# Mutations in a nanobody directed at an MmcQ/YjbR family protein

The target is a bacterial MmcQ/YjbR family DNA-binding protein.

Target sequence: MPTSKQILNKLRRICLSYPDAEESETWGKPHFRVKNKIFCGFGEEEDGTPVIGFKLSMAHQKKVIARSGFWKAPYVGKHGWVSMDASKIKDWKKVEAFVDESFRLIAPKRTLAKLED

Starting nanobody, numbered sequentially along the chain: QVQLVESGGGLVQPGGSLRLSCAASGSISSDTARGWYRQAPGKQRELVAHIDSDGDADYADSVKGRFTISRDNAKNTVYLQMNSLKPEDTAVYYCNEALPEDLWGVAFGGLPRGSWGQGTQVTVSS

In silico complex, binder last:
């Protein structure tokens, strides 16, 4: 099983590749922000289980949270947020796709224009 | 650029009630979440309750059924009705206004970035 540090480092490479993306720590928990809005988060359950958070469209959220290891995020789930058990990720391409969708849902139009370049 | 002012704290006996108020002024967005957090001596600040712009509320397990959060958008004020108070409810209570996205991390003991009040003391003691 990869460590939380290894998982976080992979997530950093993905998230920080986006225009205007910044990593921040609020109360010791890493977050990835675009123009001050979180588009991807990293946390740990009480038992140490690493968790990745991202926003999907409502229709896509519904499909994804039906899968094992995914659930509707507390507090913000009505806005399309999903939490994912990151301890058993086998295919990081799927995580890249989730982060990409989250970024595109949250980033302002001017930032998104930088992706089309 | 939101300024938040808490009021309504005080000393109360176990089993008693208090109502906290959080008035907001300045550049207030209608899309933000408002919340109450508390910090007991020697402990970390923790969620008590939050309410979104639609009026949907969530509560910490330790206060469910005893506390009620409500929102008066006309007055830009959020309330926390605290009933059946216990000594373990003793803390400084802070109100917060934040972007909804910031709340994802709250499930893991994080705190939203947003704007914070200066706090109001609640003491439950016989």
């Amino acid at each position: 099983m990869p460590t939380s540090k290894q998982i976080l480092n992979k997530l950093r490479r993905i998230c920080l590749s986006y225009p205007d993306a910044e990593e921040s720590e609020t109360w010791g928990k890493p977050h990835f922000r675009v123009k001050n809005k979180i588009f991807c988060g990293f946390g740990e359950e009480e038992d140490g289980t690493p968790v990745i958070g991202f926003k999907l469209s409502m229709a896509h959220q519904k499909k994804v949270i039906a899968r094992s290891g995914f659930w509707k995020a507390p507090y913000v789930g009505k806005h399309g947020w999903v939490s994912m058990d990151a301890s058993k990720i086998k295919d990081w391409k799927k995580v890249e796709a989730f982060v990409d969708e989250s970024f595109r849902l949250i980033a302002p139009k001017r930032t998104l224009a930088k992706l089309e370049d | 650029q939101v300024q938040l002012v808490e009021s309504g704290g005080g000393l109360v006996q176990p089993g008693g009630s208090l109502r906290l108020s959080c008035a907001a002024s300045g550049s207030i967005s209608s899309d933000t979440a408002r919340g109450w957090y508390r910090q007991a001596p020697g402990k970390q600040r923790e969620l008590v309750a939050h309410i979104d712009s639609d009026g949907d509320a969530d509560y910490a397990d330790s206060v469910k059924g005893r506390f009620t959060i409500s929102r008066d958008n006309a007055k830009n004020t959020v309330y926390l009705q605290m009933n059946s108070l216990k000594p373990e409810d003793t803390a400084v209570y802070y109100c917060n206004e934040a972007l909804p996205e910031d709340l994802w991390g709250v499930a893991f003991g994080g705190l939203p970035r947003g704007s914070w009040g200066q706090g109001t003391q609640v003491t439950v003691s016989s």

All structures, and all judgments of whether a mutation strengthens, weakens or preserves binding, are computed rather than measured.

Variant 1. Carrying W104->M and L111->V, both in CDR3, the nanobody is predicted to bind far more weakly than the starting design, which remains the running best. Binder W104 originally lies against target G41, F42, V51, I52, G53, V76 and W81 and hydrogen-bonds to S83, while binder L111 rests on target W27. The variant cannot be placed reliably on the target. Loss of the large indole ring is a plausible cause, but the two mutations are not separated.

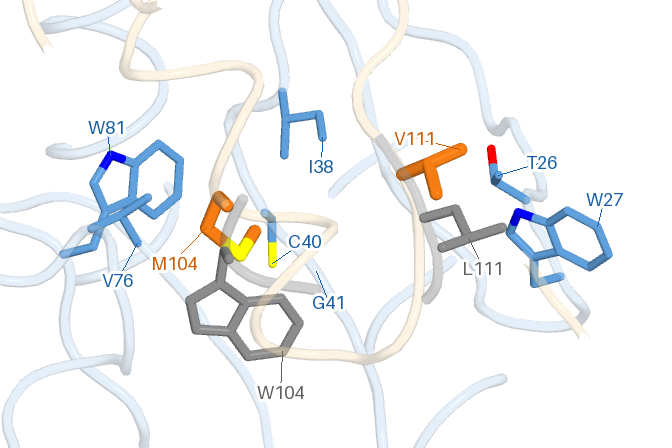
W104->M and L111->V, with old side chains in gray, new ones in orange, and target residues including W27, G41, V76 and W81 in blue. The close-ups each come from a single predicted structure, whose polar contacts are dashed; a bond that most other predictions lack is treated as absent in the text.

Variant 2. For the A107->K variant, predicted binding deteriorates sharply. The CDR3 alanine sits against target P74 and Y75, whereas lysine meets target E45 and W71, with a backbone hydrogen bond to E45. The binder shifts, and its L47 and D52 lose their packing against target Y75 and K78, respectively. A long, charged side chain appears ill suited to the proline and tyrosine rings.

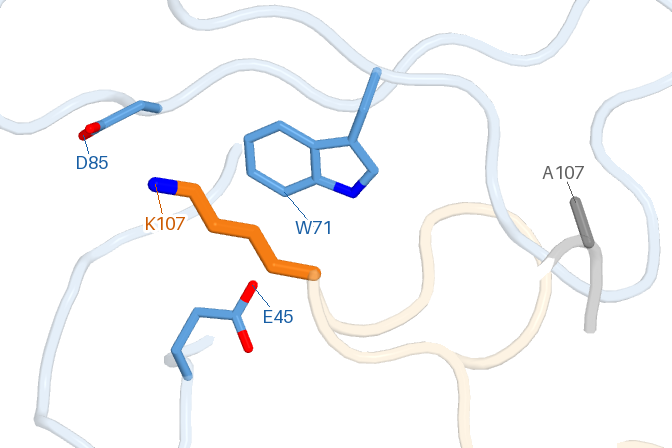
A107->K near target E45, W71 and D85, with the old binder superimposed on the new pose.

Variant 3. The predicted affinity with L111->W is essentially unaltered. Tryptophan keeps the leucine's contact with target W27 and adds a backbone hydrogen bond to it, while binder W104 loses touch with target V51. Either hydrophobic side chain seems adequate here, and leucine stays.

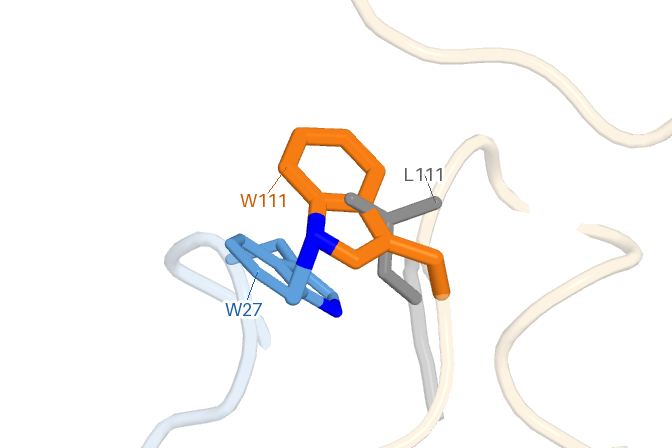
L111->W beside target W27.

Variant 4. Per the model, D54->Y in CDR2 probably leaves recognition of the target intact. A salt bridge to target K78 gives way to packing against target H79, and binder W104 gains contact with target H31. The bridge may be dispensable because binder D52 and D56 also pair with that lysine. The mutation is not kept.

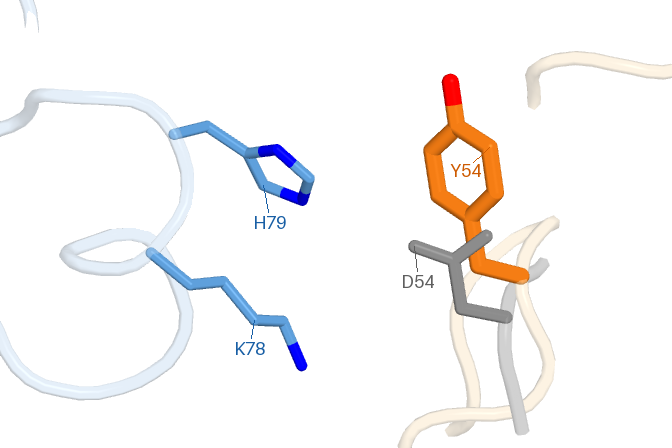
D54->Y with target K78 and H79.

Variant 5. The binder is altered by L103->Y in CDR3, and its modelled grip stays about as it was. Leucine only grazes target Y75 and V76, and tyrosine does little more, also brushing P74. Elsewhere, binder D52 loses its packing against target K78, as does binder W104 against target V51. The running best is unchanged.

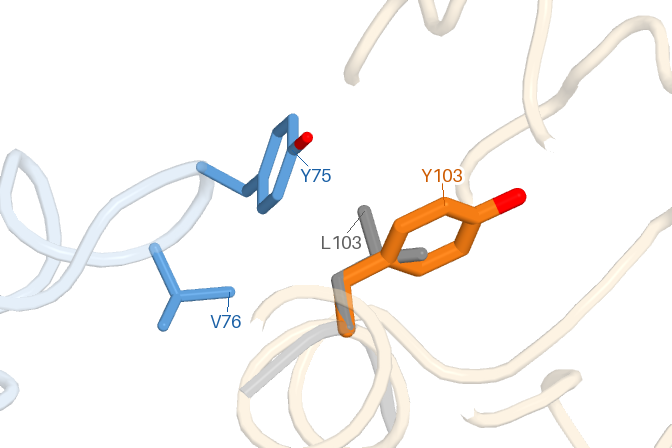
L103->Y near target Y75 and V76.

Variant 6. Carrying D56->T in CDR2, the nanobody is expected to bind much like the running best. Threonine replaces the salt bridge to target K78 with a hydrogen bond, suggesting that a neutral polar group suffices here. Aspartate is retained.

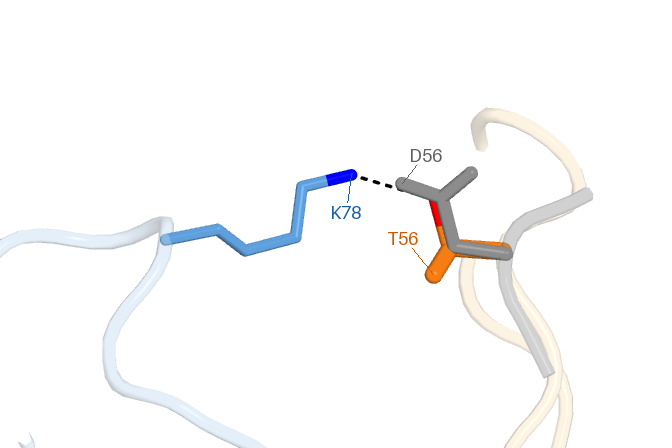
D56->T beside target K78.

Variant 7. For the V106->W variant, computed binding deteriorates severely. The CDR3 valine lies against target Y75, and with tryptophan no dependable bound arrangement emerges. Binder L47, H50, D58 and A107 already gather around that tyrosine, so there may be no room for an indole ring.

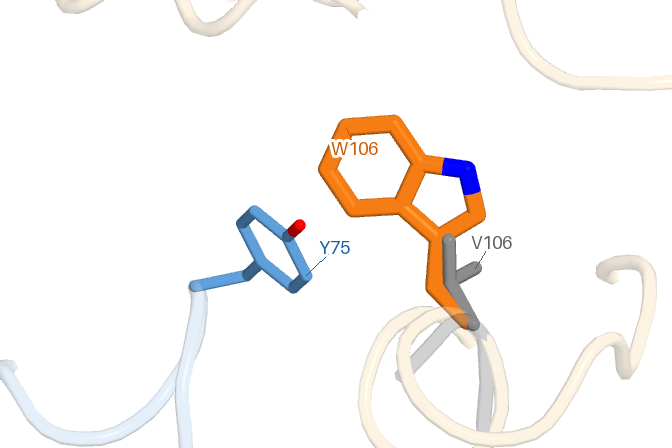
V106->W beside target Y75.

Variant 8. The predicted affinity with L99->Y in CDR3 is improved, and this variant becomes the running best. Both residues pack against target K37, so the contacts alone do not explain the gain. An aromatic face may suit the lysine's long chain and positive charge better than a branched aliphatic group does.

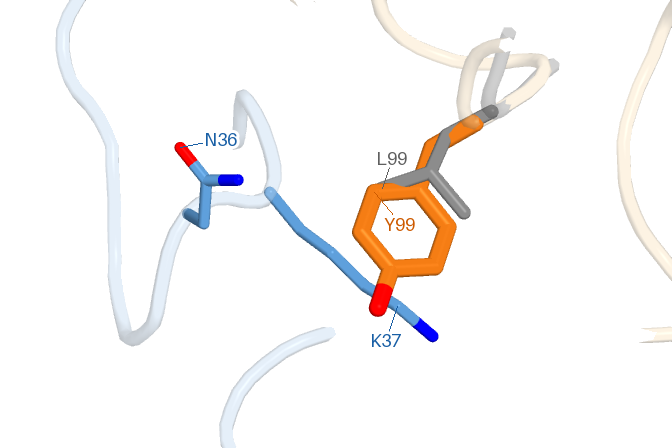
L99->Y with target N36 and K37.

Variant 9. Per the model, G109->D together with L111->K greatly impairs recognition, and both CDR3 mutations are dropped. Position 109 makes no lasting target contact before or after. Lysine at 111 still lies against target W27 and adds a backbone hydrogen bond, but binder A107 loses target Y75. Replacing a flexible glycine may distort the loop, or a charge may serve poorly in place of leucine; this variant cannot distinguish the two.

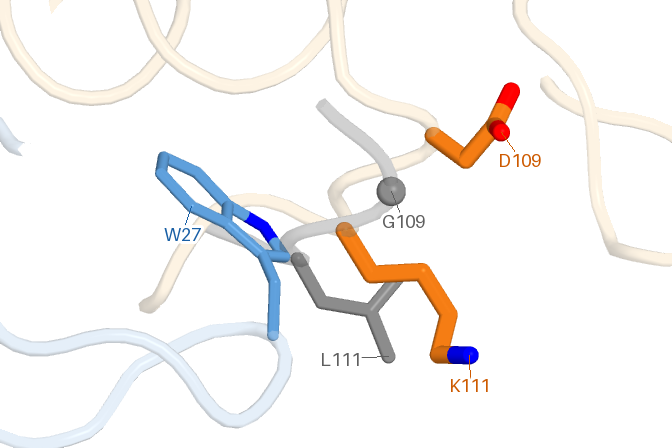
G109->D and L111->K with target W27.

Variant 10. The binder is altered by D56->E, which leaves its predicted hold on the target about the same. Glutamate preserves the salt bridge to target K78, whose flexibility probably accommodates the extra methylene group. The mutation is not carried forward.

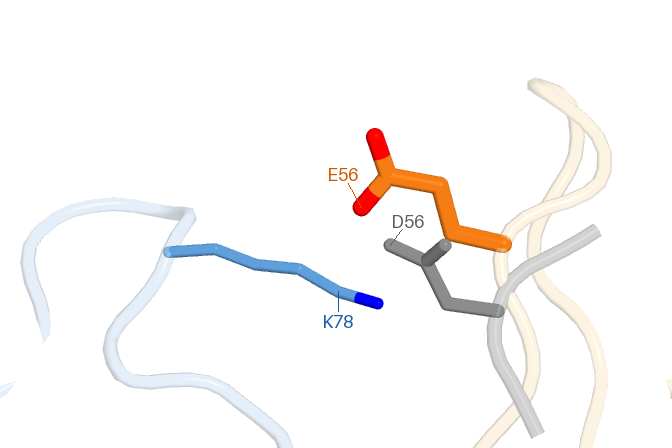
D56->E beside target K78.

Variant 11. Carrying A107->Y, the nanobody is predicted to bind more strongly and becomes the running best, with Y99 retained. Tyrosine contacts target P74 and Y75 as alanine does, but probably offers their rings a broader surface. Binder F108 gains contact with target E45 and binder R113 forms a salt bridge with target E22, while binder V106 loses its packing against target Y75. Some of the benefit may therefore come from the loop settling differently.

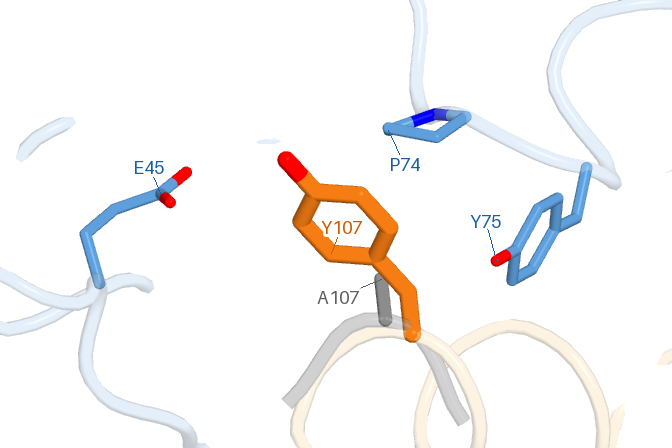
A107->Y with target E45, P74 and Y75.

Variant 12. For the Y99->I variant, modelled binding deteriorates. In the running best, binder Y99 reaches both N36 and K37 of the target, whereas isoleucine reaches only K37. Like the original leucine, this shorter aliphatic residue seems to cover the site less well than a ring.

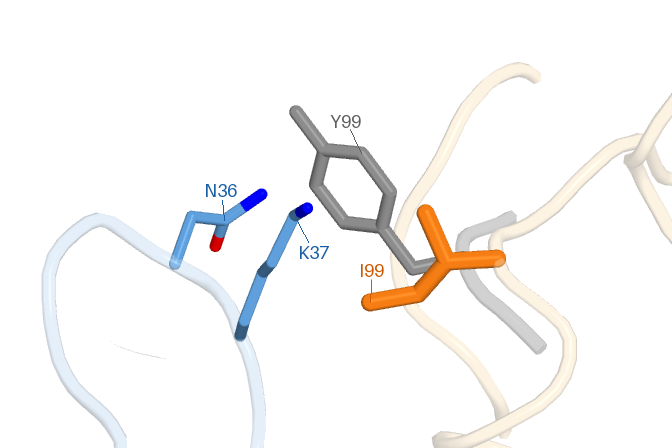
Y99->I with target N36 and K37.

Variant 13. The computed affinity with Y99->F is effectively unaltered. Phenylalanine keeps the contacts with target N36 and K37 despite lacking the hydroxyl. Taken with the leucine and isoleucine results, this points to the aromatic ring as the useful feature. Tyrosine stays.

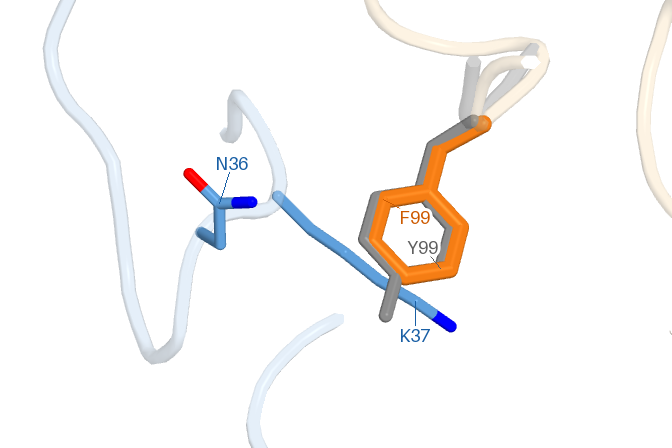
Y99->F with target N36 and K37.

Variant 14. Per the model, D56->Y probably preserves recognition of the target. Tyrosine lies along target K78 instead of pairing with its charge. Aspartate, threonine, glutamate and tyrosine all fare similarly, so this position appears permissive, and aspartate remains.

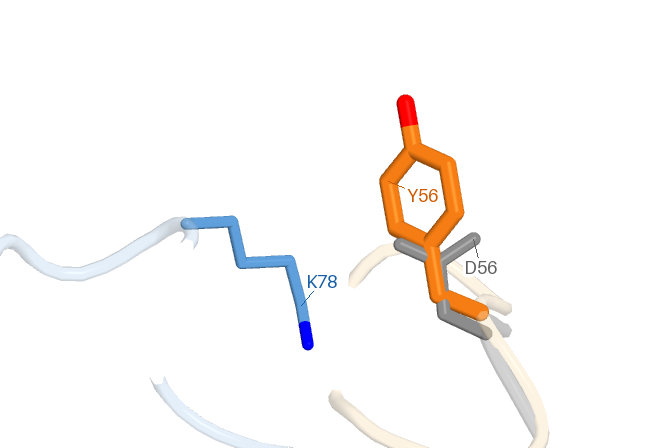
D56->Y beside target K78.

Variant 15. The binder is altered by L111->R, and its predicted grip loosens. Arginine still rests against target W27, so no lost contact accounts for the result. Since tryptophan is tolerated here and the lysine-containing double mutant fares badly, a preference for hydrophobic over charged side chains is a reasonable inference.

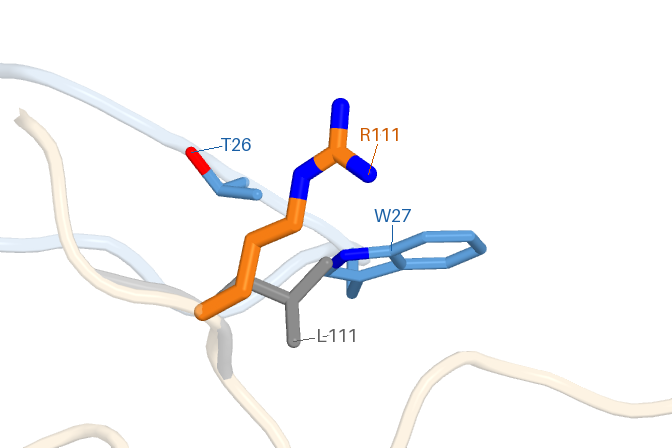
L111->R with target T26 and W27.

Variant 16. Carrying Y107->R, the nanobody is expected to bind more weakly than the running best. Arginine keeps contact with target P74 and forms a salt bridge with target E45, but gives up target Y75. Binder R113 also trades its bridge to target E22 for a hydrogen bond to target S24. As with lysine at 107, reaching the nearby acid does not seem to repay the lost ring packing.

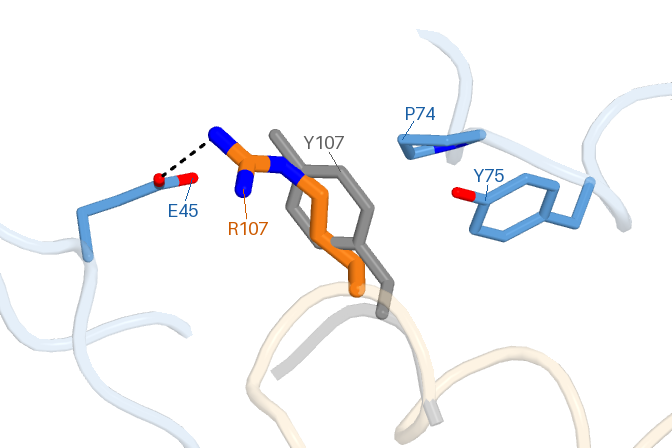
Y107->R with target E45, P74 and Y75.

Variant 17. For the L103->T variant, predicted binding deteriorates. Both side chains only skim target Y75 and V76, leaving the loss unexplained by contacts. A small, polar, beta-branched residue may support the loop next to binder W104 less well than leucine or tyrosine does.

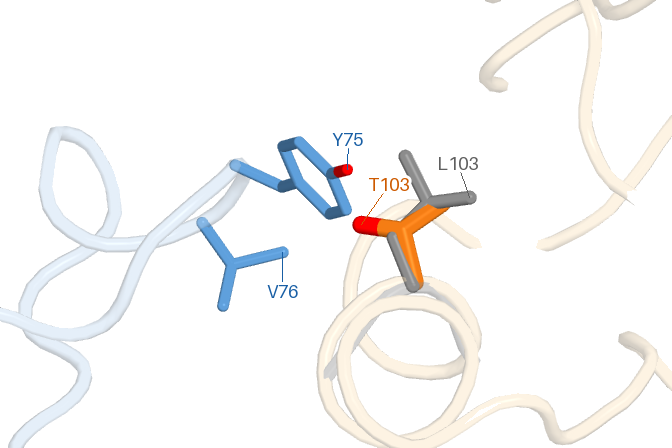
L103->T near target Y75 and V76.

Variant 18. The predicted affinity with P100->I and L103->Y together is improved, and both CDR3 mutations are kept. Proline at 100 hardly reaches target V76, whereas isoleucine packs against target H79; position 103 remains at the fringe of target Y75 and V76. Binder D31 in CDR1 gains a salt bridge to target K37, and binder E101 gains contact with target I38. L103->Y alone is neutral in an earlier background, which hints at a role for I100, but the two may act jointly.

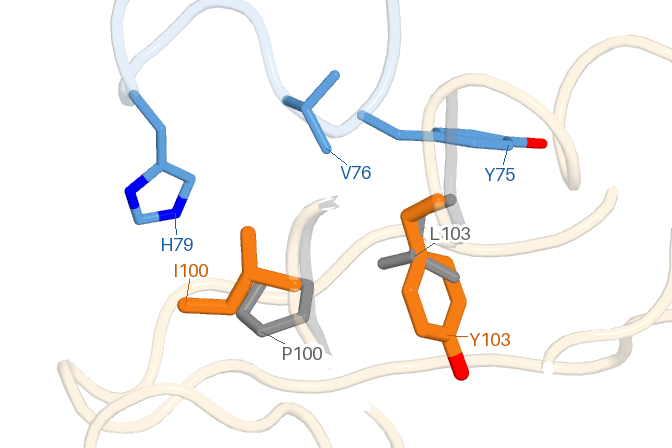
P100->I and L103->Y with target Y75, V76 and H79.

Variant 18 is the best design overall. It combines L99->Y, P100->I, L103->Y and A107->Y, has a confidently modelled interface, and is predicted to bind far better than the starting nanobody.

Final sequence: QVQLVESGGGLVQPGGSLRLSCAASGSISSDTARGWYRQAPGKQRELVAHIDSDGDADYADSVKGRFTISRDNAKNTVYLQMNSLKPEDTAVYYCNEAYIEDYWGVYFGGLPRGSWGQGTQVTVSS

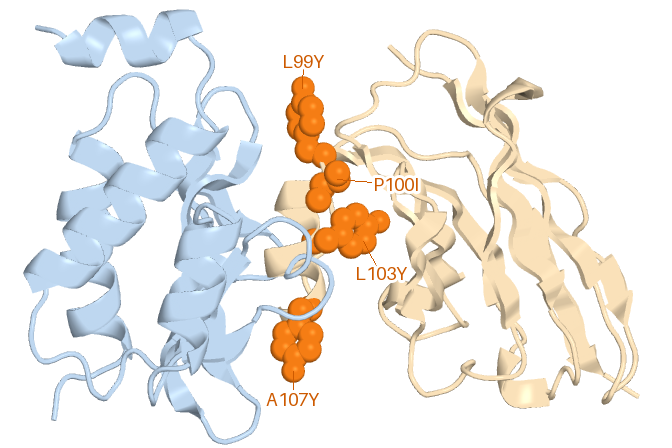
The whole final complex, with the target in pale blue, the binder in pale orange and the side chains that differ from the start as orange spheres.

The predictions favor a binder whose CDR3 presents aromatic and hydrophobic side chains to this target. Binder W104 makes the most extensive contacts, reaching target G41, F42, V51 to G53 and W81, with binder F108 alongside on target G43, E44 and V51. The preferred residues around this core are tyrosine at 107 against target P74 and Y75, tyrosine or phenylalanine at 99 against target N36 and K37, and leucine or tryptophan at 111 against target W27. Isoleucine at 100, against target H79, is favored in combination with tyrosine at 103. In CDR2, acidic residues surround target K78, although either D54 or D56 can be replaced singly at little predicted cost.

The predictions disfavor positive charges at binder positions 107 and 111, tryptophan at 106, threonine at 103, and leucine or isoleucine at 99. They also argue for leaving W104 and G109 in place, though each is changed only alongside a mutation at 111.